A minibinder for a magnesium transporter

The target is a magnesium transporter from Pseudomonadota.

Target sequence: MSVVAAYLYQSGIRVRPVAIDERIDCPEDKSQFVWIGLVDPTLDELKTLEQNYSLHPLAVADAAKGDQLPKLDVFGNQLFVVAKTAWLEEGNIRYGETAIFLGHSHIISVRRASGRGHAALREQLEASSILLGHGVDYVLHAILDFIVDGYLPLGETLEDEVLEV

Starting binder: NIIIASKFLKPVIELHKILEKLAKYKGFYFGSFNKKIYKLYEILYDYFEENEDDEDDEEKEEAISLIKKLLKKLS

Co-folded model of the target and the binder:
Amino acid sequence: MSVVAAYLYQSGIRVRPVAIDERIDCPEDKSQFVWIGLVDPTLDELKTLEQNYSLHPLAVADAAKGDQLPKLDVFGNQLFVVAKTAWLEEGNIRYGETAIFLGHSHIISVRRASGRGHAALREQLEASSILLGHGVDYVLHAILDFIVDGYLPLGETLEDEVLEV
Amino acid sequence: NIIIASKFLKPVIELHKILEKLAKYKGFYFGSFNKKIYKLYEILYDYFEENEDDEDDEEKEEAISLIKKLLKKLS
């Protein structure tokens, strides 16, 4: 299953799961947002999300293809971020890619070749409805912070020269 | 390992650029990102400097020079 998490939030509190083929119309006051996480989604899944959240076709194509250069694209009132990720797994450095669609009331992450899931991050954010009530911008900030945190142990491993090629 | 360290530096630089653009576009306050990125650059600088036995390694020297500029920018 490519969808690893998909939830509707109200005022920073998780309300219910959502399906990717379900269109969610959030109020303009930003009291609600949808946070969807995908791992290695199909083009059809991404096209469904494109329709339901008005994602830009070029960003969808990039997310579907993968292996993109890191970037920030602005598509009207939406953002598309691609970041390379890294982590340690059993003494080996592993690399992945995270693409993020950010809109007024949705944030959708697409992870490829990924071993660092967002389940613990989601649990941490859900522990504070006040902070999570700041909406999709706070979640974007948290995901990017999580990506940076993945690099820090690699740096420490370089100091110890324990890395395997 | 210079090859691994070099592959590591580029993604960190690109992540740093993304964070800078987001700060300008969204008004993100990202002071904690600057500290983490600074630490990563410091670690990479120290690694390349400690492994400078090969003075003919132009790629290594370019990485050291670039990291110095990036560290100064974050100071």

Every structure and binding outcome here comes from prediction, and none from measurement.

1. The model says glutamine in place of Phe8, with leucine in place of Ile18, leaves the interface about as strong. Gln8 gives up target Tyr151 and Leu158 but reaches Ile93, while Leu18 stays hydrophobic against the target's strand residues Val81 and Ala83. The starting binder remains the working design.

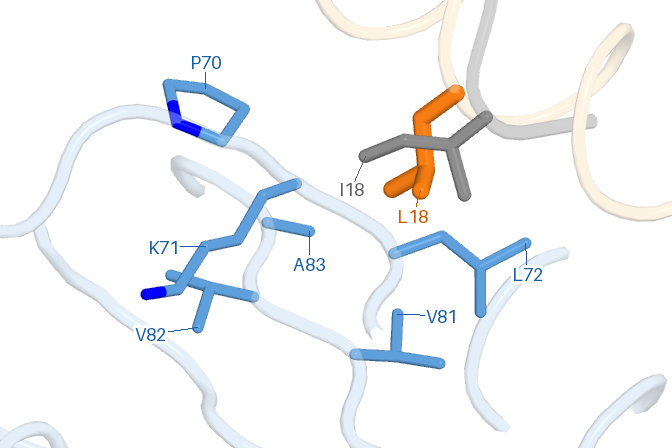
Leucine (orange) in place of Ile18 (gray), near target Lys71, Leu72, Val81 and Ala83 (blue). The close-ups each come from a single predicted structure, whose polar contacts are dashed; some don't hold up in repeat predictions, and the text doesn't count them.

2. With methionine in place of Ile4 and leucine in place of Phe33, the predicted grip tightens. Flexible Met4, in the binder's first helix, finds target Ile93 and Leu158, a plausible hydrophobic gain. Leu33, in the second helix, keeps target Leu144 and Asp145 but loses His141 and Val148. Both changes enter the working design.

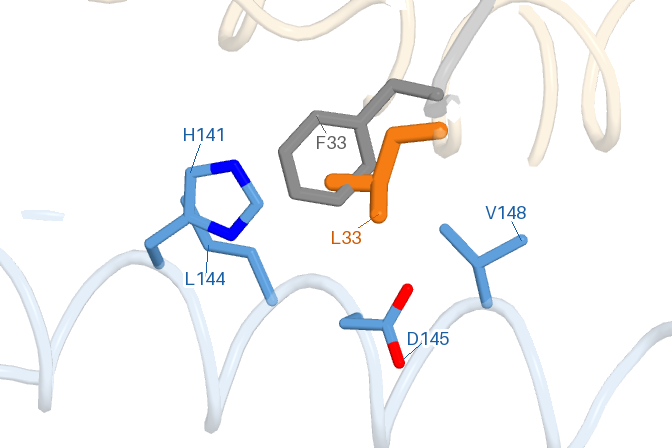
Leucine in place of Phe33, near target His141, Leu144, Asp145 and Val148.

3. Leucine in place of Phe8, tyrosine in place of Ile18, glutamine in place of Tyr25 and alanine in place of Asp46 appear in the model to impair binding greatly. Leu8 covers less target helix, Tyr18 trades target Val81 for a hydrogen bond to the Pro70 backbone, and Gln25 only grazes target Val74. Lost hydrophobic contact may be responsible, and the candidate is dropped.

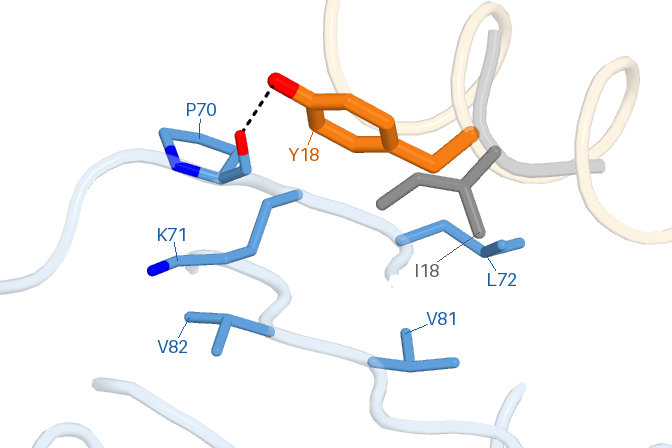
Tyrosine in place of Ile18, near target Pro70, Lys71 and Val81.

4. Glycine in place of Lys36 and threonine in place of Ile43 probably leave the binder holding far less tightly, by prediction. Lys36 forms salt bridges with target Asp145 and Asp149 and lays its carbon chain across Val148 and Leu152. Glycine can do neither, whereas Thr43 keeps its predecessor's partners, so suspicion falls on position 36. Neither is kept.

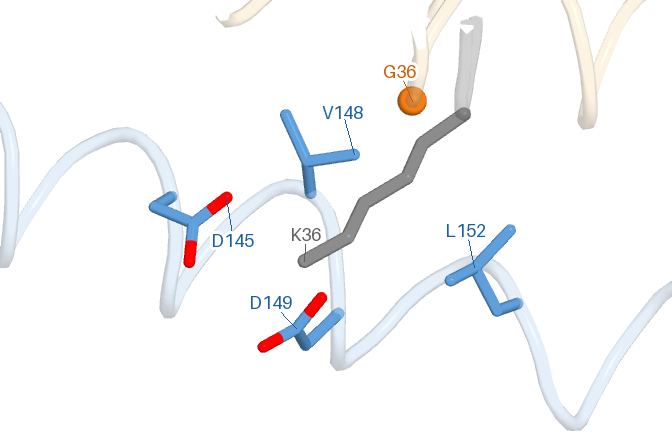
Glycine in place of Lys36, near target Asp145, Val148, Asp149 and Leu152.

5. The model says isoleucine in place of Glu14, with glutamate in place of Lys36, sharply weakens the interface. Ile14 still touches target Pro70. Glu36, however, sets a negative charge beside target Asp145 and Asp149 and loses the lysine's packing, which likely explains the decline. The working design stands.

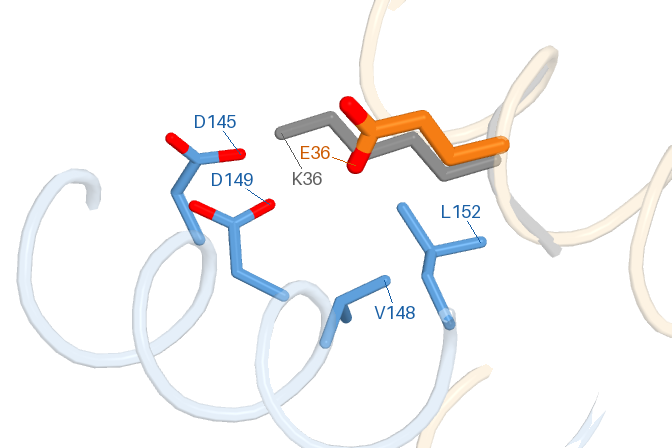
Glutamate in place of Lys36, near target Asp145 and Asp149.

6. With glutamine in place of Lys36 and phenylalanine in place of Leu40, the computed grip loosens greatly. Neutral Gln36 hydrogen-bonds to target Asp145, apparently a poor substitute for salt bridges and packing. Phe40 keeps target Tyr151 and Leu152, but its bulk may disturb the binder's Phe8, which leaves Tyr151. Both are discarded.

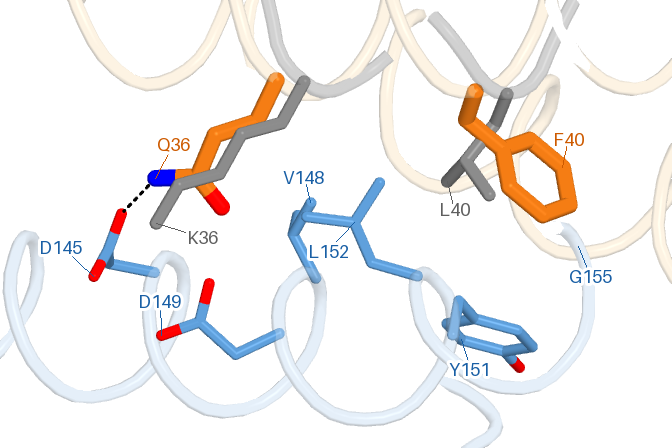
Glutamine in place of Lys36 and phenylalanine in place of Leu40, near target Asp145, Tyr151 and Leu152.

7. Arginine in place of Leu15 and phenylalanine in place of Tyr29 appear to impair predicted binding severely. The complex cannot be modelled with confidence, so new contacts are unknown. Leu15 had rested on target Val148, a nonpolar site that probably suits a charge poorly, while Tyr29 only brushed target His141. The candidate is rejected.

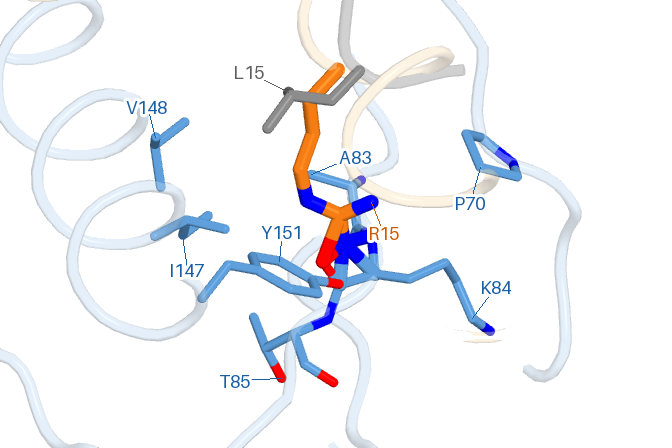
Arginine in place of Leu15, with target Ile147, Val148 and Tyr151.

8. Phenylalanine in place of Leu19 and methionine in place of Phe28 probably leave the binder attached more tightly in the model. The larger Phe19 spans target Val148 as well as Leu144, and Leu15 shifts onto target Ile147 and Tyr151. In the binder's loop, Met28 keeps target Leu140 and exchanges Asp137 for His141. Fuller coverage of this helix may be the benefit, and both changes are carried forward.

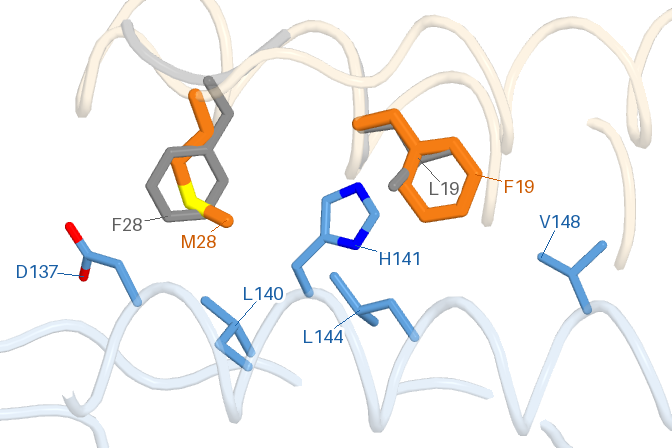
Phenylalanine in place of Leu19 and methionine in place of Phe28, near target Leu140, His141, Leu144 and Val148.

9. The model says glycine in place of Ala5, with alanine in place of Pro11, strengthens the interface. Gly5 loses target Leu158, and Ala11 keeps target Tyr151 but loses Lys84, so these contacts do not explain the gain. Removing a proline may let the first helix form more regularly. Both join the working design.

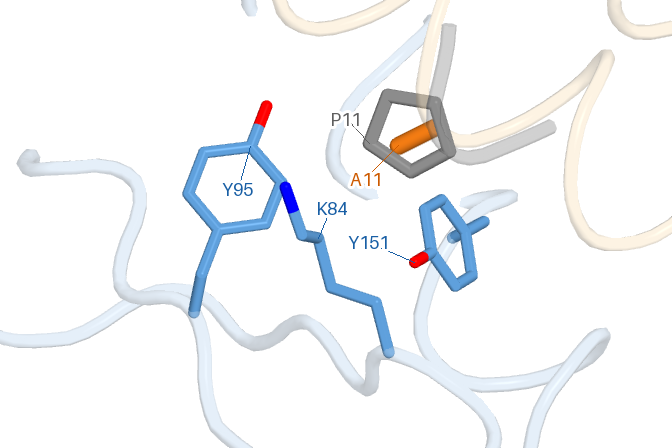
Alanine in place of Pro11, near target Lys84, Tyr95 and Tyr151.

10. With threonine in place of Glu14, glycine in place of Leu15, arginine in place of Lys36 and tyrosine in place of Glu50, the predicted grip slackens greatly. Gly15 vacates target Ile147 and Tyr151. Arg36 preserves both salt bridges but not the packing on target Val148 and Leu152. Either loss could matter, since Thr14 and Tyr50 keep their old contacts. None is retained.

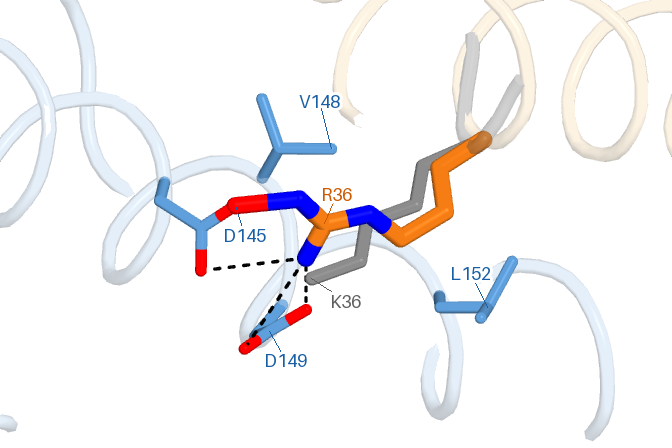
Arginine in place of Lys36, near target Asp145, Val148, Asp149 and Leu152.

11. Leucine in place of Lys7, tyrosine in place of Phe8, lysine in place of Glu14 and serine in place of Tyr25 appear to harm computed binding badly. Tyr8 keeps its packing and adds hydrogen bonds to the target backbone. Leu7, though, nearly loses target Tyr95, and little Ser25 cannot cover target Val74 and Leu79, both plausible costs. The working design is unchanged.

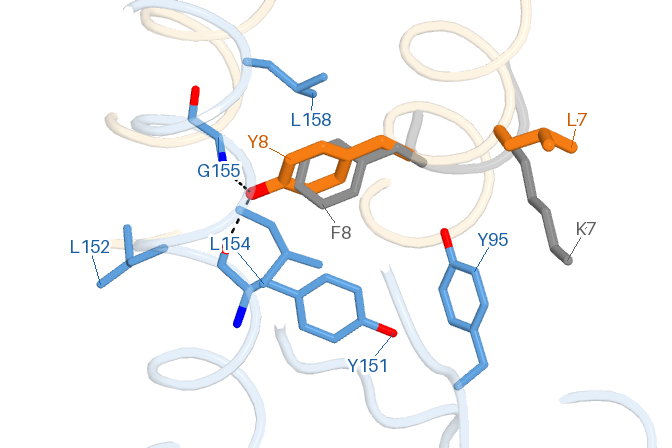
Leucine in place of Lys7 and tyrosine in place of Phe8, near target Tyr95, Tyr151 and Gly155.

12. Arginine in place of Lys21 and methionine in place of Glu50 probably leave predicted binding about as tight. The new side chains still lie against target Leu72 and Val162, respectively. Arg21 adds a hydrogen bond to the Leu72 backbone without evident benefit, and neither change is adopted.

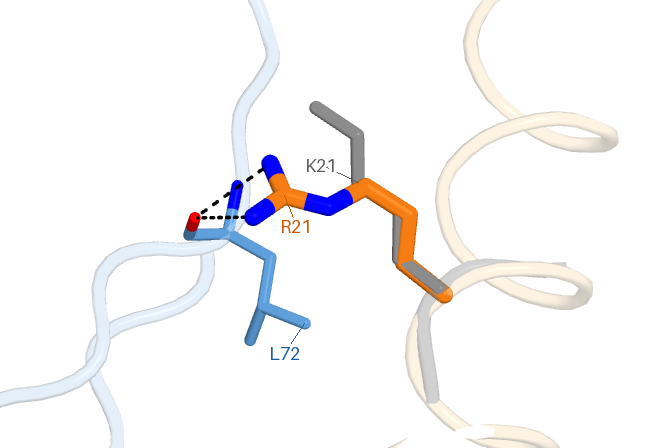
Arginine in place of Lys21, beside target Leu72.

13. The model says proline in place of Leu15, lysine in place of Ile18, valine in place of Phe30 and glutamate in place of Ile43 weaken the interface drastically. No reliable binding arrangement emerges. Proline may kink the first helix, Lys18 brings charge where isoleucine met target Val81 and Ala83, and Glu43 could repel target Glu159. All are dropped.

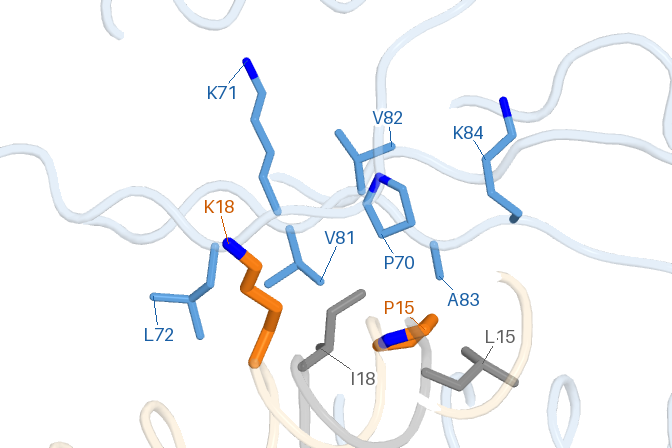
Proline in place of Leu15 and lysine in place of Ile18, with target Pro70, Val81 and Ala83.

14. With isoleucine in place of Met28 and lysine in place of Leu33, the modelled grip neither tightens nor loosens appreciably. Position 28 releases target Leu140 and His141, and position 33 releases target Leu144 and Asp145. These contacts may be dispensable, or offset as Val12 and Leu15 gain target Tyr151 and Val148. The working design stays.

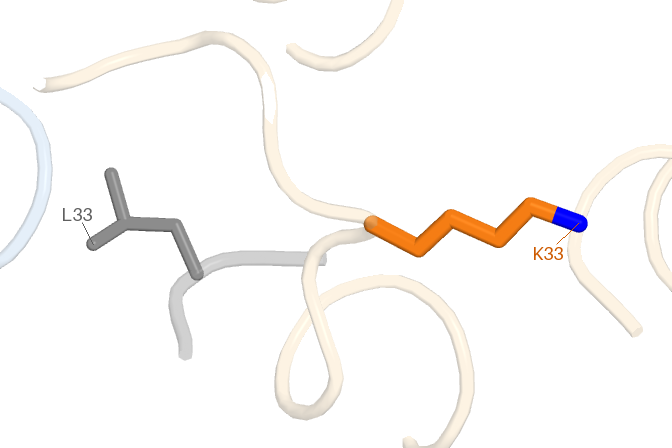
Lysine in place of Leu33, with the old binder overlaid on the new pose and no target residue near enough to draw.

15. Valine in place of Glu14, tyrosine in place of Leu22, and isoleucine in place of both Leu40 and Leu44 appear to impair predicted binding. Tyr22 leaves target Leu72 for Leu144, while Ile18 slips off target Val81 and Ala83. The larger ring may unseat the first helix from the target's strands, although it is not tested alone. The candidate is set aside.

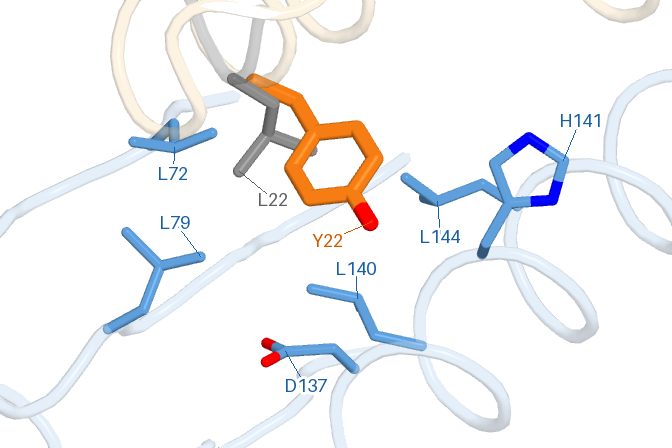
Tyrosine in place of Leu22, near target Leu72, Leu140 and Leu144.

16. Serine in place of Phe19 and tryptophan in place of Leu40 probably leave the binder far more loosely held, as modelled. Small, polar Ser19 abandons target Leu144 and Val148. Trp40 adds target Gly155 to its contacts, as phenylalanine did, but this extra bulk either fails to compensate or adds to the harm. Neither is kept.

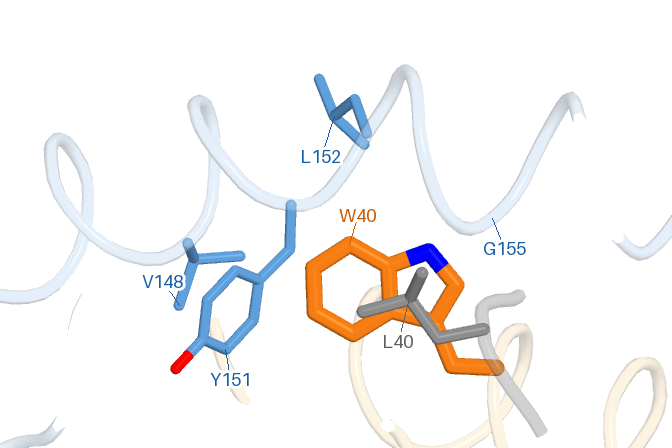
Tryptophan in place of Leu40, near target Tyr151, Leu152 and Gly155.

17. The model says proline in place of Glu14, with arginine in place of Lys21, weakens the interface. Arg21 behaves as in candidate 12, where it was tolerated, which implicates the proline. Pro14 still touches target Pro70 but may distort the first helix, since Met4 loses target Ile93 and Phe8 loses target Gly155 and Leu158. Both are rejected.

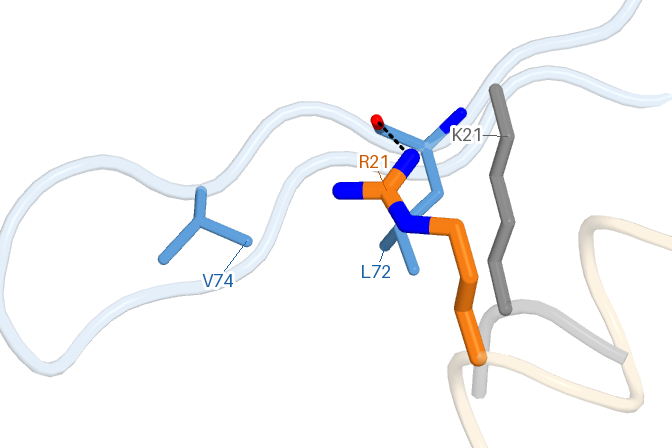
Arginine in place of Lys21, near target Leu72 and Val74.

18. With alanine in place of Gly5, glutamate in place of Lys7, methionine in place of Ile43 and lysine in place of Asp57, the predicted grip firms. Met43 extends to target Glu156 while keeping Gly155 and Glu159, and Phe8 gains target Ile93 and a backbone hydrogen bond with Tyr95. Glu7 stays on target Tyr95, the restored Ala5 may steady the helix, and Lys57 makes no lasting target contact. Credit cannot be divided, and all four enter the working design.

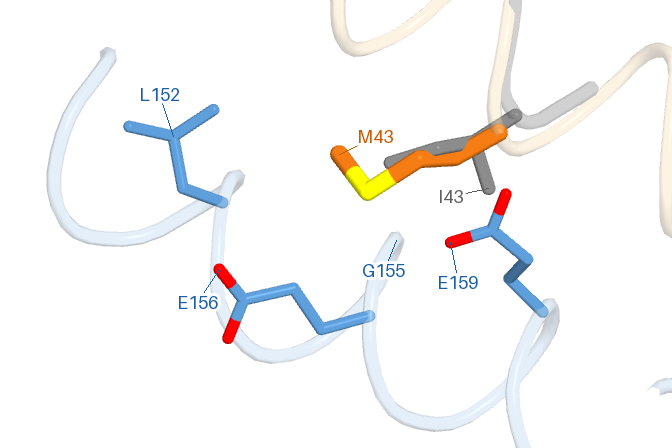
Methionine in place of Ile43, near target Gly155, Glu156 and Glu159.

19. Serine in place of Lys21 and valine in place of Ser32 appear to have little effect on predicted binding. Ser21 still reaches target Leu72, suggesting that neither length nor charge is essential there. Val32 loses only a glancing contact with target His141. Neither is adopted.

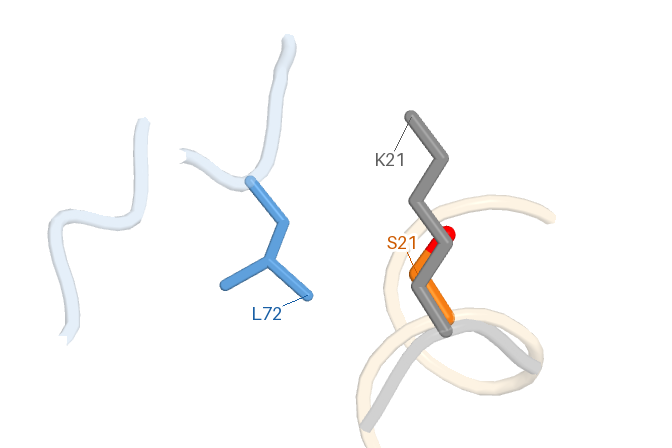
Serine in place of Lys21, beside target Leu72.

Candidate 18 is the best design overall, with a confidently modelled interface and predicted binding far better than at the start.

Final binder: NIIMASEFLKAVIELHKIFEKLAKYKGMYFGSLNKKIYKLYEMLYDYFEENEDDEDKEEKEEAISLIKKLLKKLS

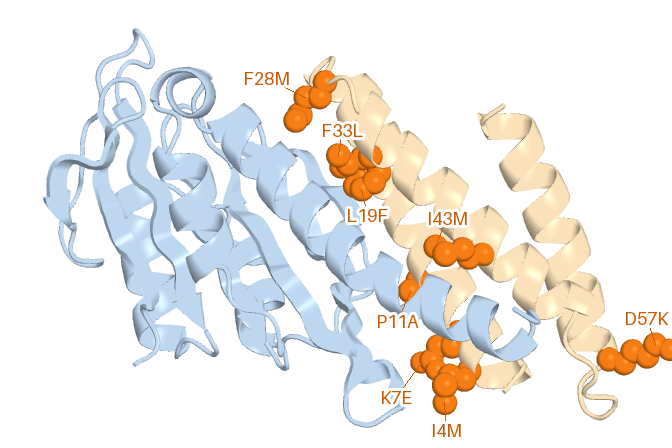
The final complex, with the target pale blue, the binder pale orange and side chains that differ from the start as orange spheres.

The predictions favor hydrophobic coverage of the target helix from Leu140 to Leu158, by binder Phe8, Leu15, Phe19 and Leu40. Against the neighboring target strands they favor aliphatic side chains at binder positions 18 and 22 and a ring at 25. Lysine is preferred at 36, where it both pairs with target Asp145 and Asp149 and packs on Val148 and Leu152. Methionines at 4 and 43 and alanine at 11 accompany predicted gains, while positions 21, 28, 32 and 33 seem tolerant, and 8 accepted glutamine in one candidate.

The predictions disfavor proline within the first helix, charge at 15 or 18, a small or polar residue at 19 or 25, larger rings at 22 or 40, and every replacement tried for Leu15 or Lys36. Because changes always came in groups, each of these preferences remains an inference.